# Designing a minibinder for a Thermoprotei zinc/iron-chelating domain protein

The site on this target, a zinc/iron-chelating domain-containing protein from Thermoprotei, mixes hydrophobic side chains with charged and polar ones across helices, short strands and loops. A binder has to cover the greasy surface while giving any polar group it buries a partner in place of water. The candidate here is a 70-residue minibinder. All structures and outcomes below come from computational prediction, and none is confirmed by experiment.

Target sequence: MVTKSVGRGEVTFKCYRCAHCCFFTNPSDYPIVLEEEVEALRKLARERGIKVEFIKLTPPFYLWVIKGFCPFYDIRNRRCSIHSSKPTSCSMYPLILNVVTGEVSVSLLCDWVKENFSEVAASNPVTVFPNEFSKVIKLFKRLRSSKGGSSEQ

Starting binder: PPFRIRNLKDEAEKVDLSEYARYPGFRRALENAESVEIFVFEDPDGERFLVIVIRTRDGDVHTFIFPLPN

Here is the predicted structure of the unmutated complex.
């Protein structure tokens, strides 16, 4: 009898380099970036002759408008060409933080997630995605910092 | 050394879930909950966070992160 490939041990995320985190056809999937990340992205874009577009949201957030492949995605090597300088929301993929509700969800566009969905759905994302969840915490702390500052008046 | 979040099980037992019912997504998940798991994590700076995992009766899993004041 063959059952799930997920065994008795913990399953841990491993990126298949499937590119779904860097390809965008639905505006609801555009990355949220922090205001301090926008200038870094613009600088990298200028250095490479690339155009980038952002829509300002409630501070400190911007929406990064990407149609099709992210301009920093290296198709030949199947990786982000700015891997060491990724925005927080990109580095936490496939985890998604809804900054309004506090809900943490998992992108079903990720091939590893699709292949391992039954284990992912049954598990705590902290144990399945330890590195990515630390980035969710980083984003969450930035959100708190912004709101906490305003609460003191 | 990599950034690590510690799970503080004893602190998780003290959490009052009604404090979070003002969030509509959380309230809906809790109203349909089959099980609830609560994790209190502490980062190296001593800052604490709630992670609440709700399995609803329809089989879905919903995960929420909230601040936890010291």

Each variant is built on the incumbent, the best design so far, and is compared with it. Residues belong to the binder unless marked as the target's. The starting design has no reliably predicted position on the target, so its contacts are unknown.

## 1. G25→R

G25 lies in the third helix, with no assignable contacts. With G25→R, the binder is predicted to hold the target about as firmly as before, and the edit is not kept. R25 rests against target T101, but the long side chain apparently gains little there.

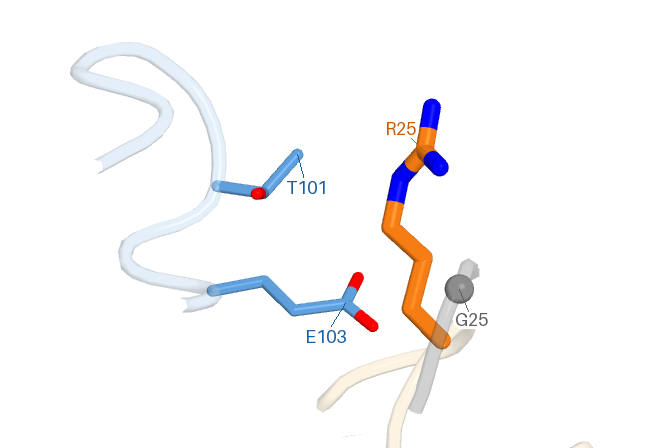
G25→R beside target T101 and E103, with the old side chain in gray, the new one in orange and target residues in blue. The close-ups each come from a single predicted structure, whose polar contacts are dashed; a bond that most other predictions lack is treated as absent in the text.

## 2. D45→Y and T63→S

D45 sits in a loop and T63 in the third strand, neither with known partners. Predicted binding after these edits is reduced, and both are dropped. The variant trades a charge for a ring and removes a β-branch of the kind that strands favor, but it has no dependable pose to show which change matters.

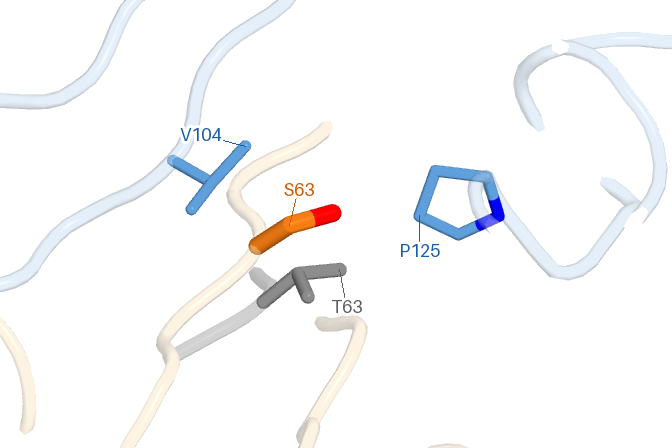
T63→S with target V104 and P125.

## 3. V61→H

V61 is a small hydrophobic residue of the third strand, its contacts undefined. Evaluated computationally, V61→H neither helps nor hurts binding appreciably, so the starting design stays. The binder's placement remains uncertain, and no partner can be assigned to the imidazole.

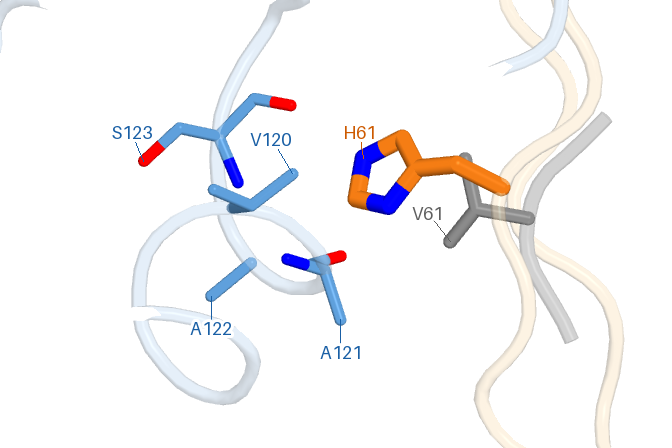
V61→H with target V120, A121, A122 and S123.

## 4. F39→Y

This edit adds a hydroxyl to F39, a first-strand residue with no established partner. Carrying F39→Y, the binder forms a modelled interaction that roughly matches the incumbent's, and the edit is set aside. Y39 lies against target N124 and hydrogen-bonds to it. That bond may only repay the cost of taking both groups out of water.

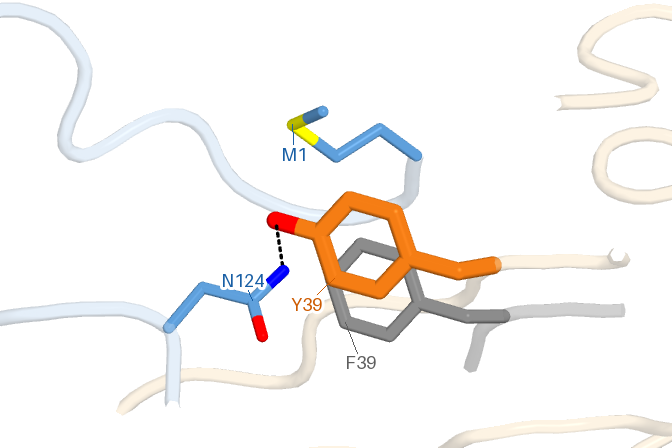
F39→Y with target M1 and N124.

## 5. D45→W, V61→Y and P67→V

Aromatic rings replace loop residue D45 and third-strand V61, while valine replaces P67 further along that strand. None of the old residues has known contacts. In the prediction, the combination seems to hurt binding, and it is discarded. The variant cannot be placed reliably either, so contacts offer no explanation.

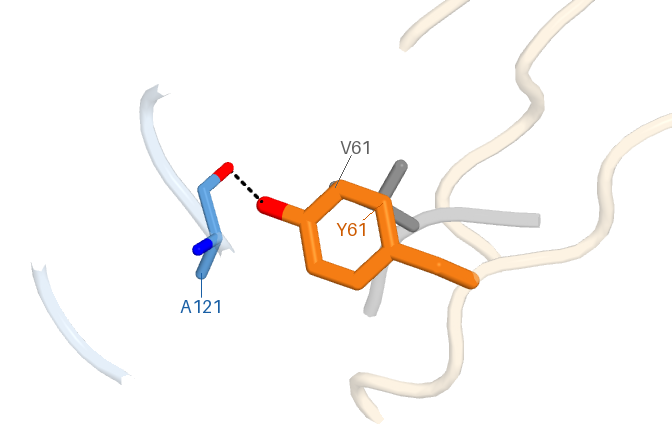
V61→Y with target A121.

## 6. E47→D

E47, in the second strand and without assigned contacts, loses one methylene and keeps its charge. For the E47→D variant, the computed strength of binding persists at about the same level, and the incumbent stays. With the pose still unresolved, this says little about which length of acid suits the site.

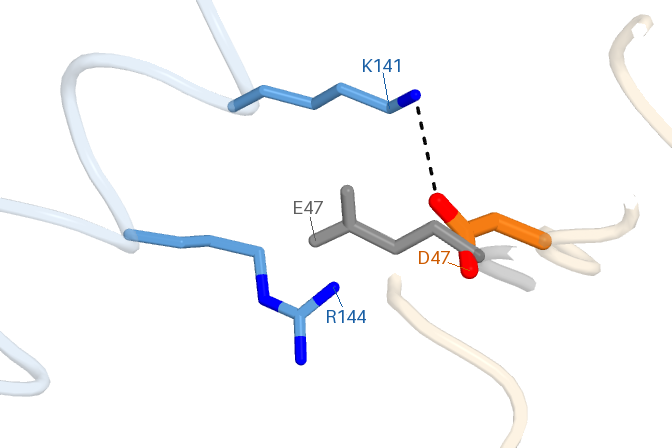
E47→D with target K141 and R144.

## 7. I5→M and T63→M

Methionine replaces I5 in the first helix and T63 in the third strand, both without known partners. With these edits, the binder is expected to hold the target about as firmly as the incumbent does, and neither is kept.

M5 grazes target I137. M63 lies against target V104 and P125, and its backbone hydrogen-bonds to that of target V104. Such pairing needs no particular side chain, and these contacts bring no clear advantage here.

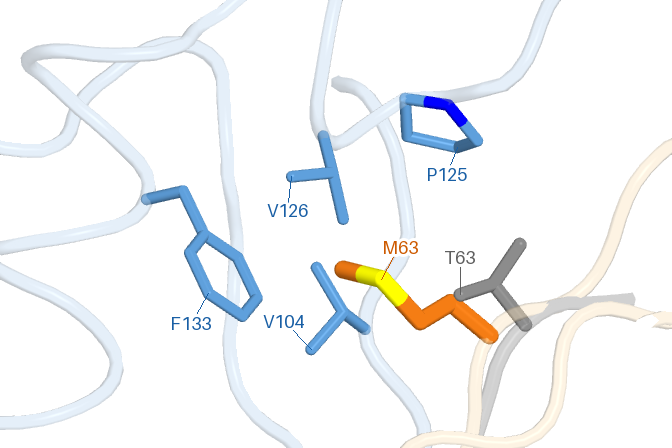
T63→M with target V104, P125, V126 and F133.

## 8. I5→L and V53→A

I5 in the first helix becomes its isomer leucine, and V53 in the second strand shrinks to alanine. Neither has defined contacts beforehand. Predicted binding after these edits is greatly improved, and the variant becomes the incumbent.

The binder now has a credible pose, with L5 against target S134 and I137 and A53 against target N124. Leucine generally suits a helix better than isoleucine, and alanine may let the sheet approach the target loop more closely. Either edit, or both, could be responsible.

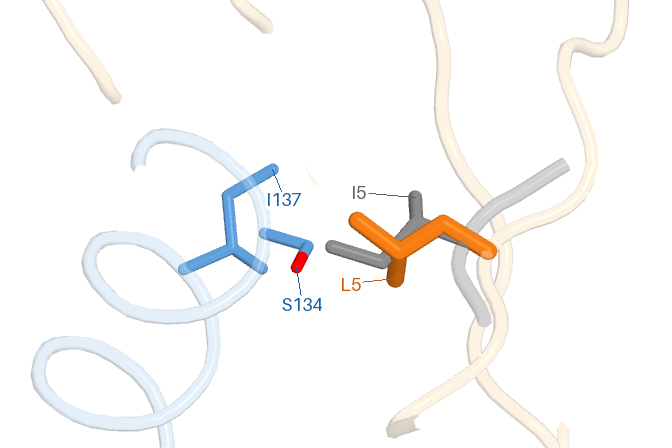
I5→L with target S134 and I137, the earlier binder overlaid on the variant's pose.

## 9. L5→I, A21→E and A53→V

L5, which touches target S134 and I137, and A53, which touches target N124, revert to their starting identities. A21, in the second helix and without a lasting contact, becomes glutamate. On evaluation, these edits hurt predicted binding severely, and the incumbent stands.

The defined pose disappears. This fits the idea that β-branching at position 5, 53 or both hinders docking, although the new charge at 21 may contribute.

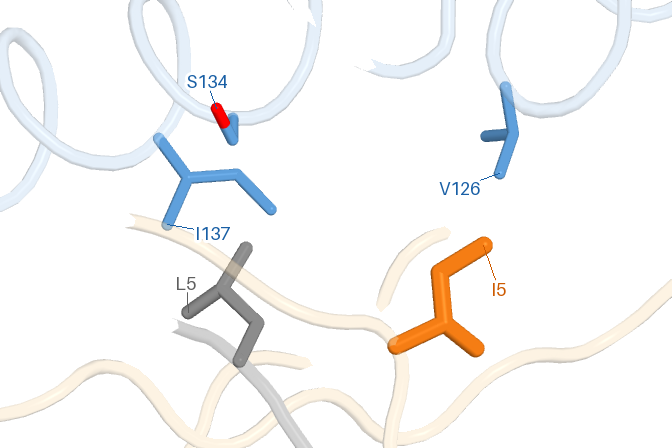
L5→I with target V126, S134 and I137, the variant overlaid on the earlier design's pose.

## 10. L5→A, F49→Y and D60→E

L5 contacts target S134 and I137, second-strand F49 lies across target I137, F140 and K141, and third-strand D60 brushes target A121. Carrying these three edits, the binder forms a predicted interaction far weaker than the incumbent's, and none is retained.

A5 and E60 make no lasting contact, while Y49 keeps target I137 and F140 but loses target K141. Elsewhere, E47 stops packing against target K141, and T63 moves from target F133 to target V104. Poorer coverage of the target helix is a plausible cause, though no single edit can be blamed.

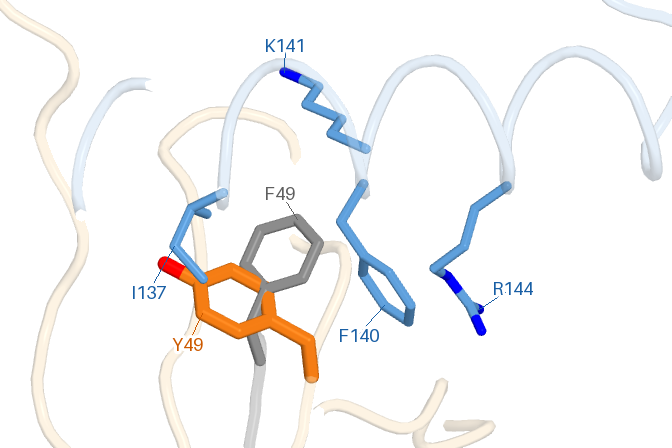
F49→Y with target I137, F140, K141 and R144.

## 11. F41→Y

F41, in the first strand, sits against target V126 and I137. In the prediction, F41→Y seems to help binding greatly, and it is carried forward.

Y41 keeps both partners and adds target F133. The pose shifts: F3 leaves target K138 for target V126 and P130, and L5 leaves target S134 and I137 for target V126. No hydrogen bond is evident for the hydroxyl, so the gain may come from how the binder reseats on this hydrophobic patch.

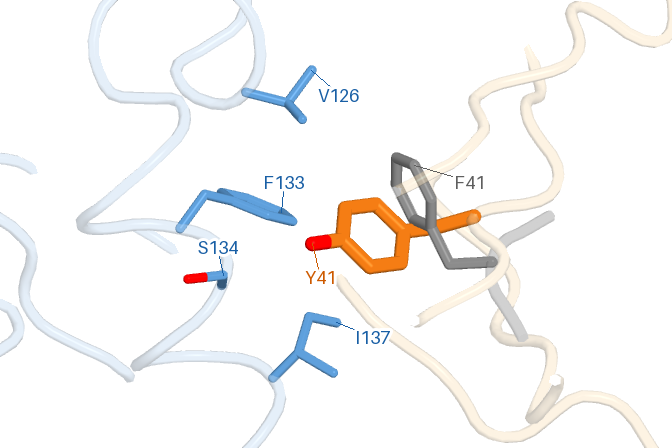
F41→Y with target V126, F133, S134 and I137.

## 12. F39→I

F39, in the first strand, now only skims target N124. For the F39→I variant, the predicted strength of binding shrinks, and the incumbent is unchanged.

I39 meets target N124 and V126 in a shifted pose, where E37 and the V51 backbone also hydrogen-bond to target N124. However, V61 loses its backbone bond with target A121 and its contacts with target A122 and S123. Those losses may outweigh the gains around the edit.

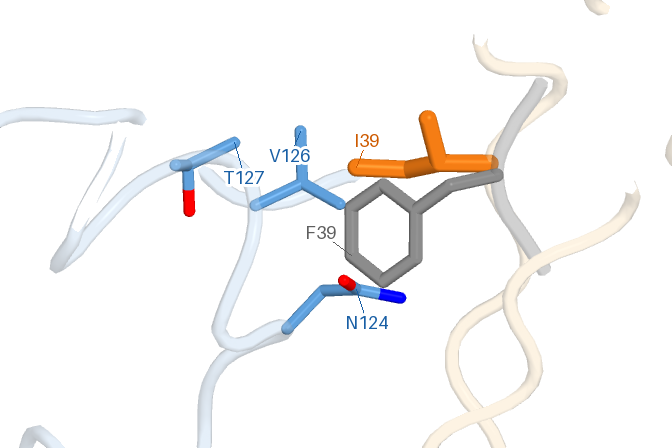
F39→I with target N124, V126 and T127, the earlier binder overlaid on the variant's pose.

## 13. F49→Y

F49, still lying across target I137, F140 and K141, is now edited alone. With F49→Y, the binder is predicted to hold the target far less firmly, so phenylalanine stays.

Y49 touches the same three residues, but the pose moves. Despite new contacts with target N124, the binder loses the E47 salt bridge to target R144 and the hydrogen bonds from R55 and V61 to the target backbone at A122 and A121, respectively. Accommodating the hydroxyl probably displaces the binder at the expense of these links.

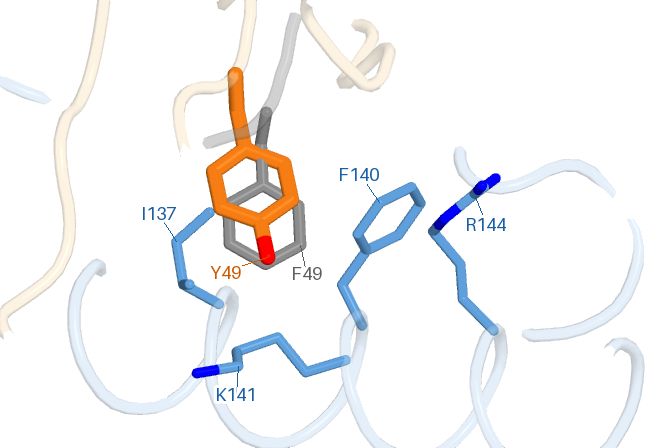
F49→Y with target I137, F140, K141 and R144.

## 14. D43→I and P67→F

First-strand D43 forms a salt bridge with target K141, and third-strand P67 rests on target F140. Computed binding after these edits is sharply reduced, and both are dropped.

The variant has no trustworthy pose. Isoleucine cannot pair with a lysine's charge, and phenylalanine may be too large for the space that proline fills. Either could account for the loss.

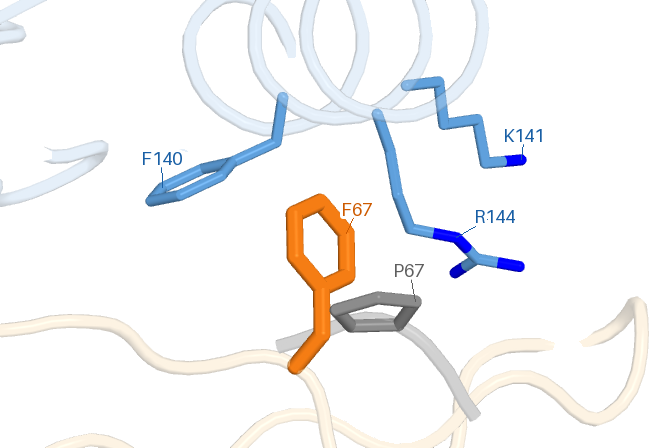
P67→F with target F140, K141 and R144.

## 15. F3→L, Y23→F and G59→N

F3 in the first helix contacts target V126 and P130, loop residue Y23 contacts target T101, and third-strand G59 lightly touches target A121 and A122. When modelled, these edits hurt binding badly, and the incumbent remains.

L3 and N59 keep their predecessors' contacts. F23 leaves target T101 and just reaches target Q153, while F64 loses target G102. The damage may therefore lie along that stretch of the target, but the edits are not tested separately.

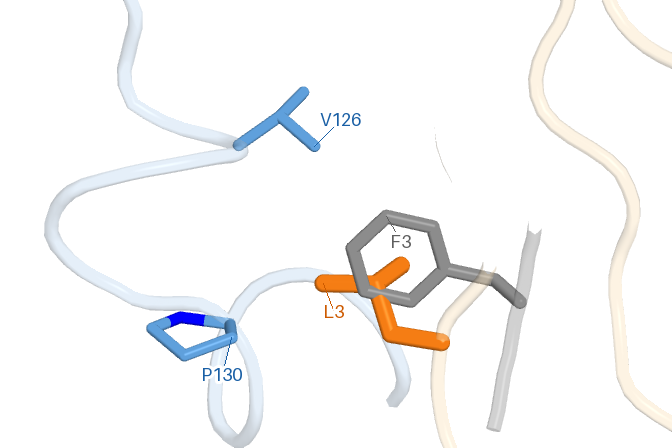
F3→L with target V126 and P130.

## 16. Y41→A and D60→L

Y41 covers target V126, F133 and I137, while D60 grazes target A121. Carrying Y41→A and D60→L, the binder forms a predicted interaction about equal to the incumbent's, and the edits are not adopted.

A41 retains only a glancing contact with target I137, and the H62 hydrogen bond to target E103 is lost. Meanwhile L60 settles on target A121, F3 reaches target F133 and S134, and P2 meets target S134. These gains may offset the missing ring, which suggests that covering the patch matters more than having tyrosine itself.

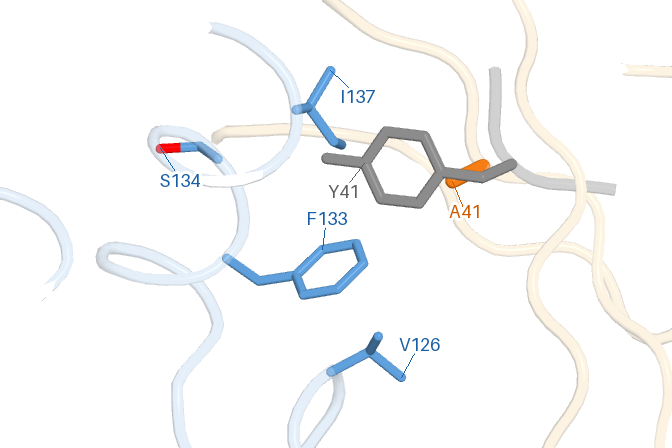
Y41→A with target V126, F133, S134 and I137.

## 17. E37→N, F39→I and E47→D

In the first strand, E37 has no lasting contact and F39 skims target N124. In the second, E47 forms salt bridges with target K141 and R144. The combination seems to help predicted binding, and all three edits are kept.

N37 hydrogen-bonds to target S5 and N124 and touches target S123. I39 fits against target G7, N124 and V126, and D47 keeps the bridge to target K141 alone. The pose shifts, taking F3 and L5 off target V126, bringing A12 and E13 onto target V6, and letting the V15 backbone bond to target K4.

The likely benefit is engagement of the target's N-terminal strand. Alone, F39→I is unfavorable in variant 12 and E47→D is neutral on the starting design. E37→N is never tried alone, so the credit belongs to the combination.

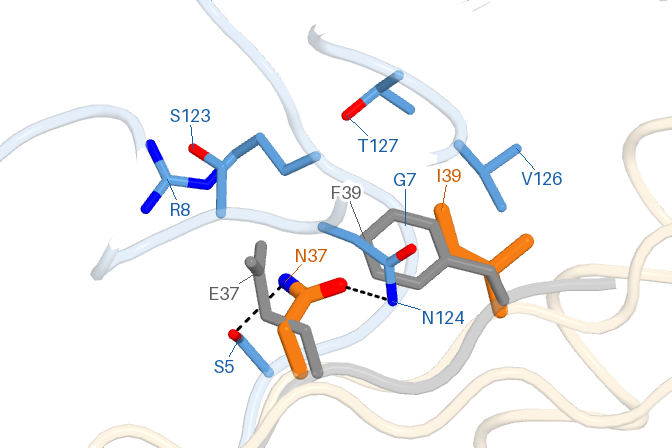
E37→N and F39→I with target S5, G7, S123, N124 and V126, the earlier binder overlaid on the variant's pose.

## The resulting design

Variant 17 is the best overall, differing from the start by I5→L, E37→N, F39→I, F41→Y, E47→D and V53→A. It is predicted to bind far better than the starting design, with a confidently modelled interface.

Final binder: PPFRLRNLKDEAEKVDLSEYARYPGFRRALENAESVNIIVYEDPDGDRFLVIAIRTRDGDVHTFIFPLPN

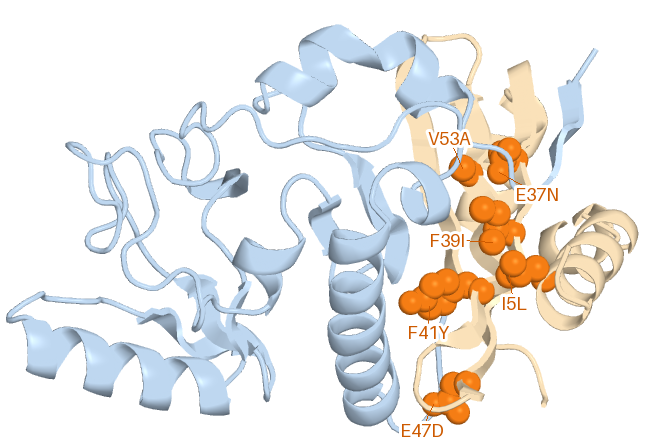
The whole final complex, with the target in pale blue, the binder in pale orange and side chains that differ from the start as orange spheres.

## What this target wants from a binder

The predictions favor backbone pairing in two places: E34, V36 and I38 with target T3, S5 and G7, and T63 with target V104. Around target N124, they favor compact side chains, with a hydrogen-bonding amide at 37, isoleucine at 39 and alanine at 53. Each of these three is supported only in combination with other edits.

The target's hydrophobic face, formed by V126, F133, I137 and F140, is covered by Y41, F49, V51 and I65. Tyrosine is strongly preferred to phenylalanine at 41, although alanine is tolerated alongside D60→L. At 49 the preference is strongly for phenylalanine over tyrosine. Beside this face, the acids D43, D45 and D47 pair with target K141, and the compact P67 rests on target R144.

The predictions argue against a hydroxyl at 49, F39→I on its own, and bulky hydrophobes at 43 and 67 together. They also disfavor the tested combinations that replace L5 or Y23, even though L5 has no steady target contact in the final pose. An edit is best judged across the whole interface, since it can keep or add local contacts while costing others far away.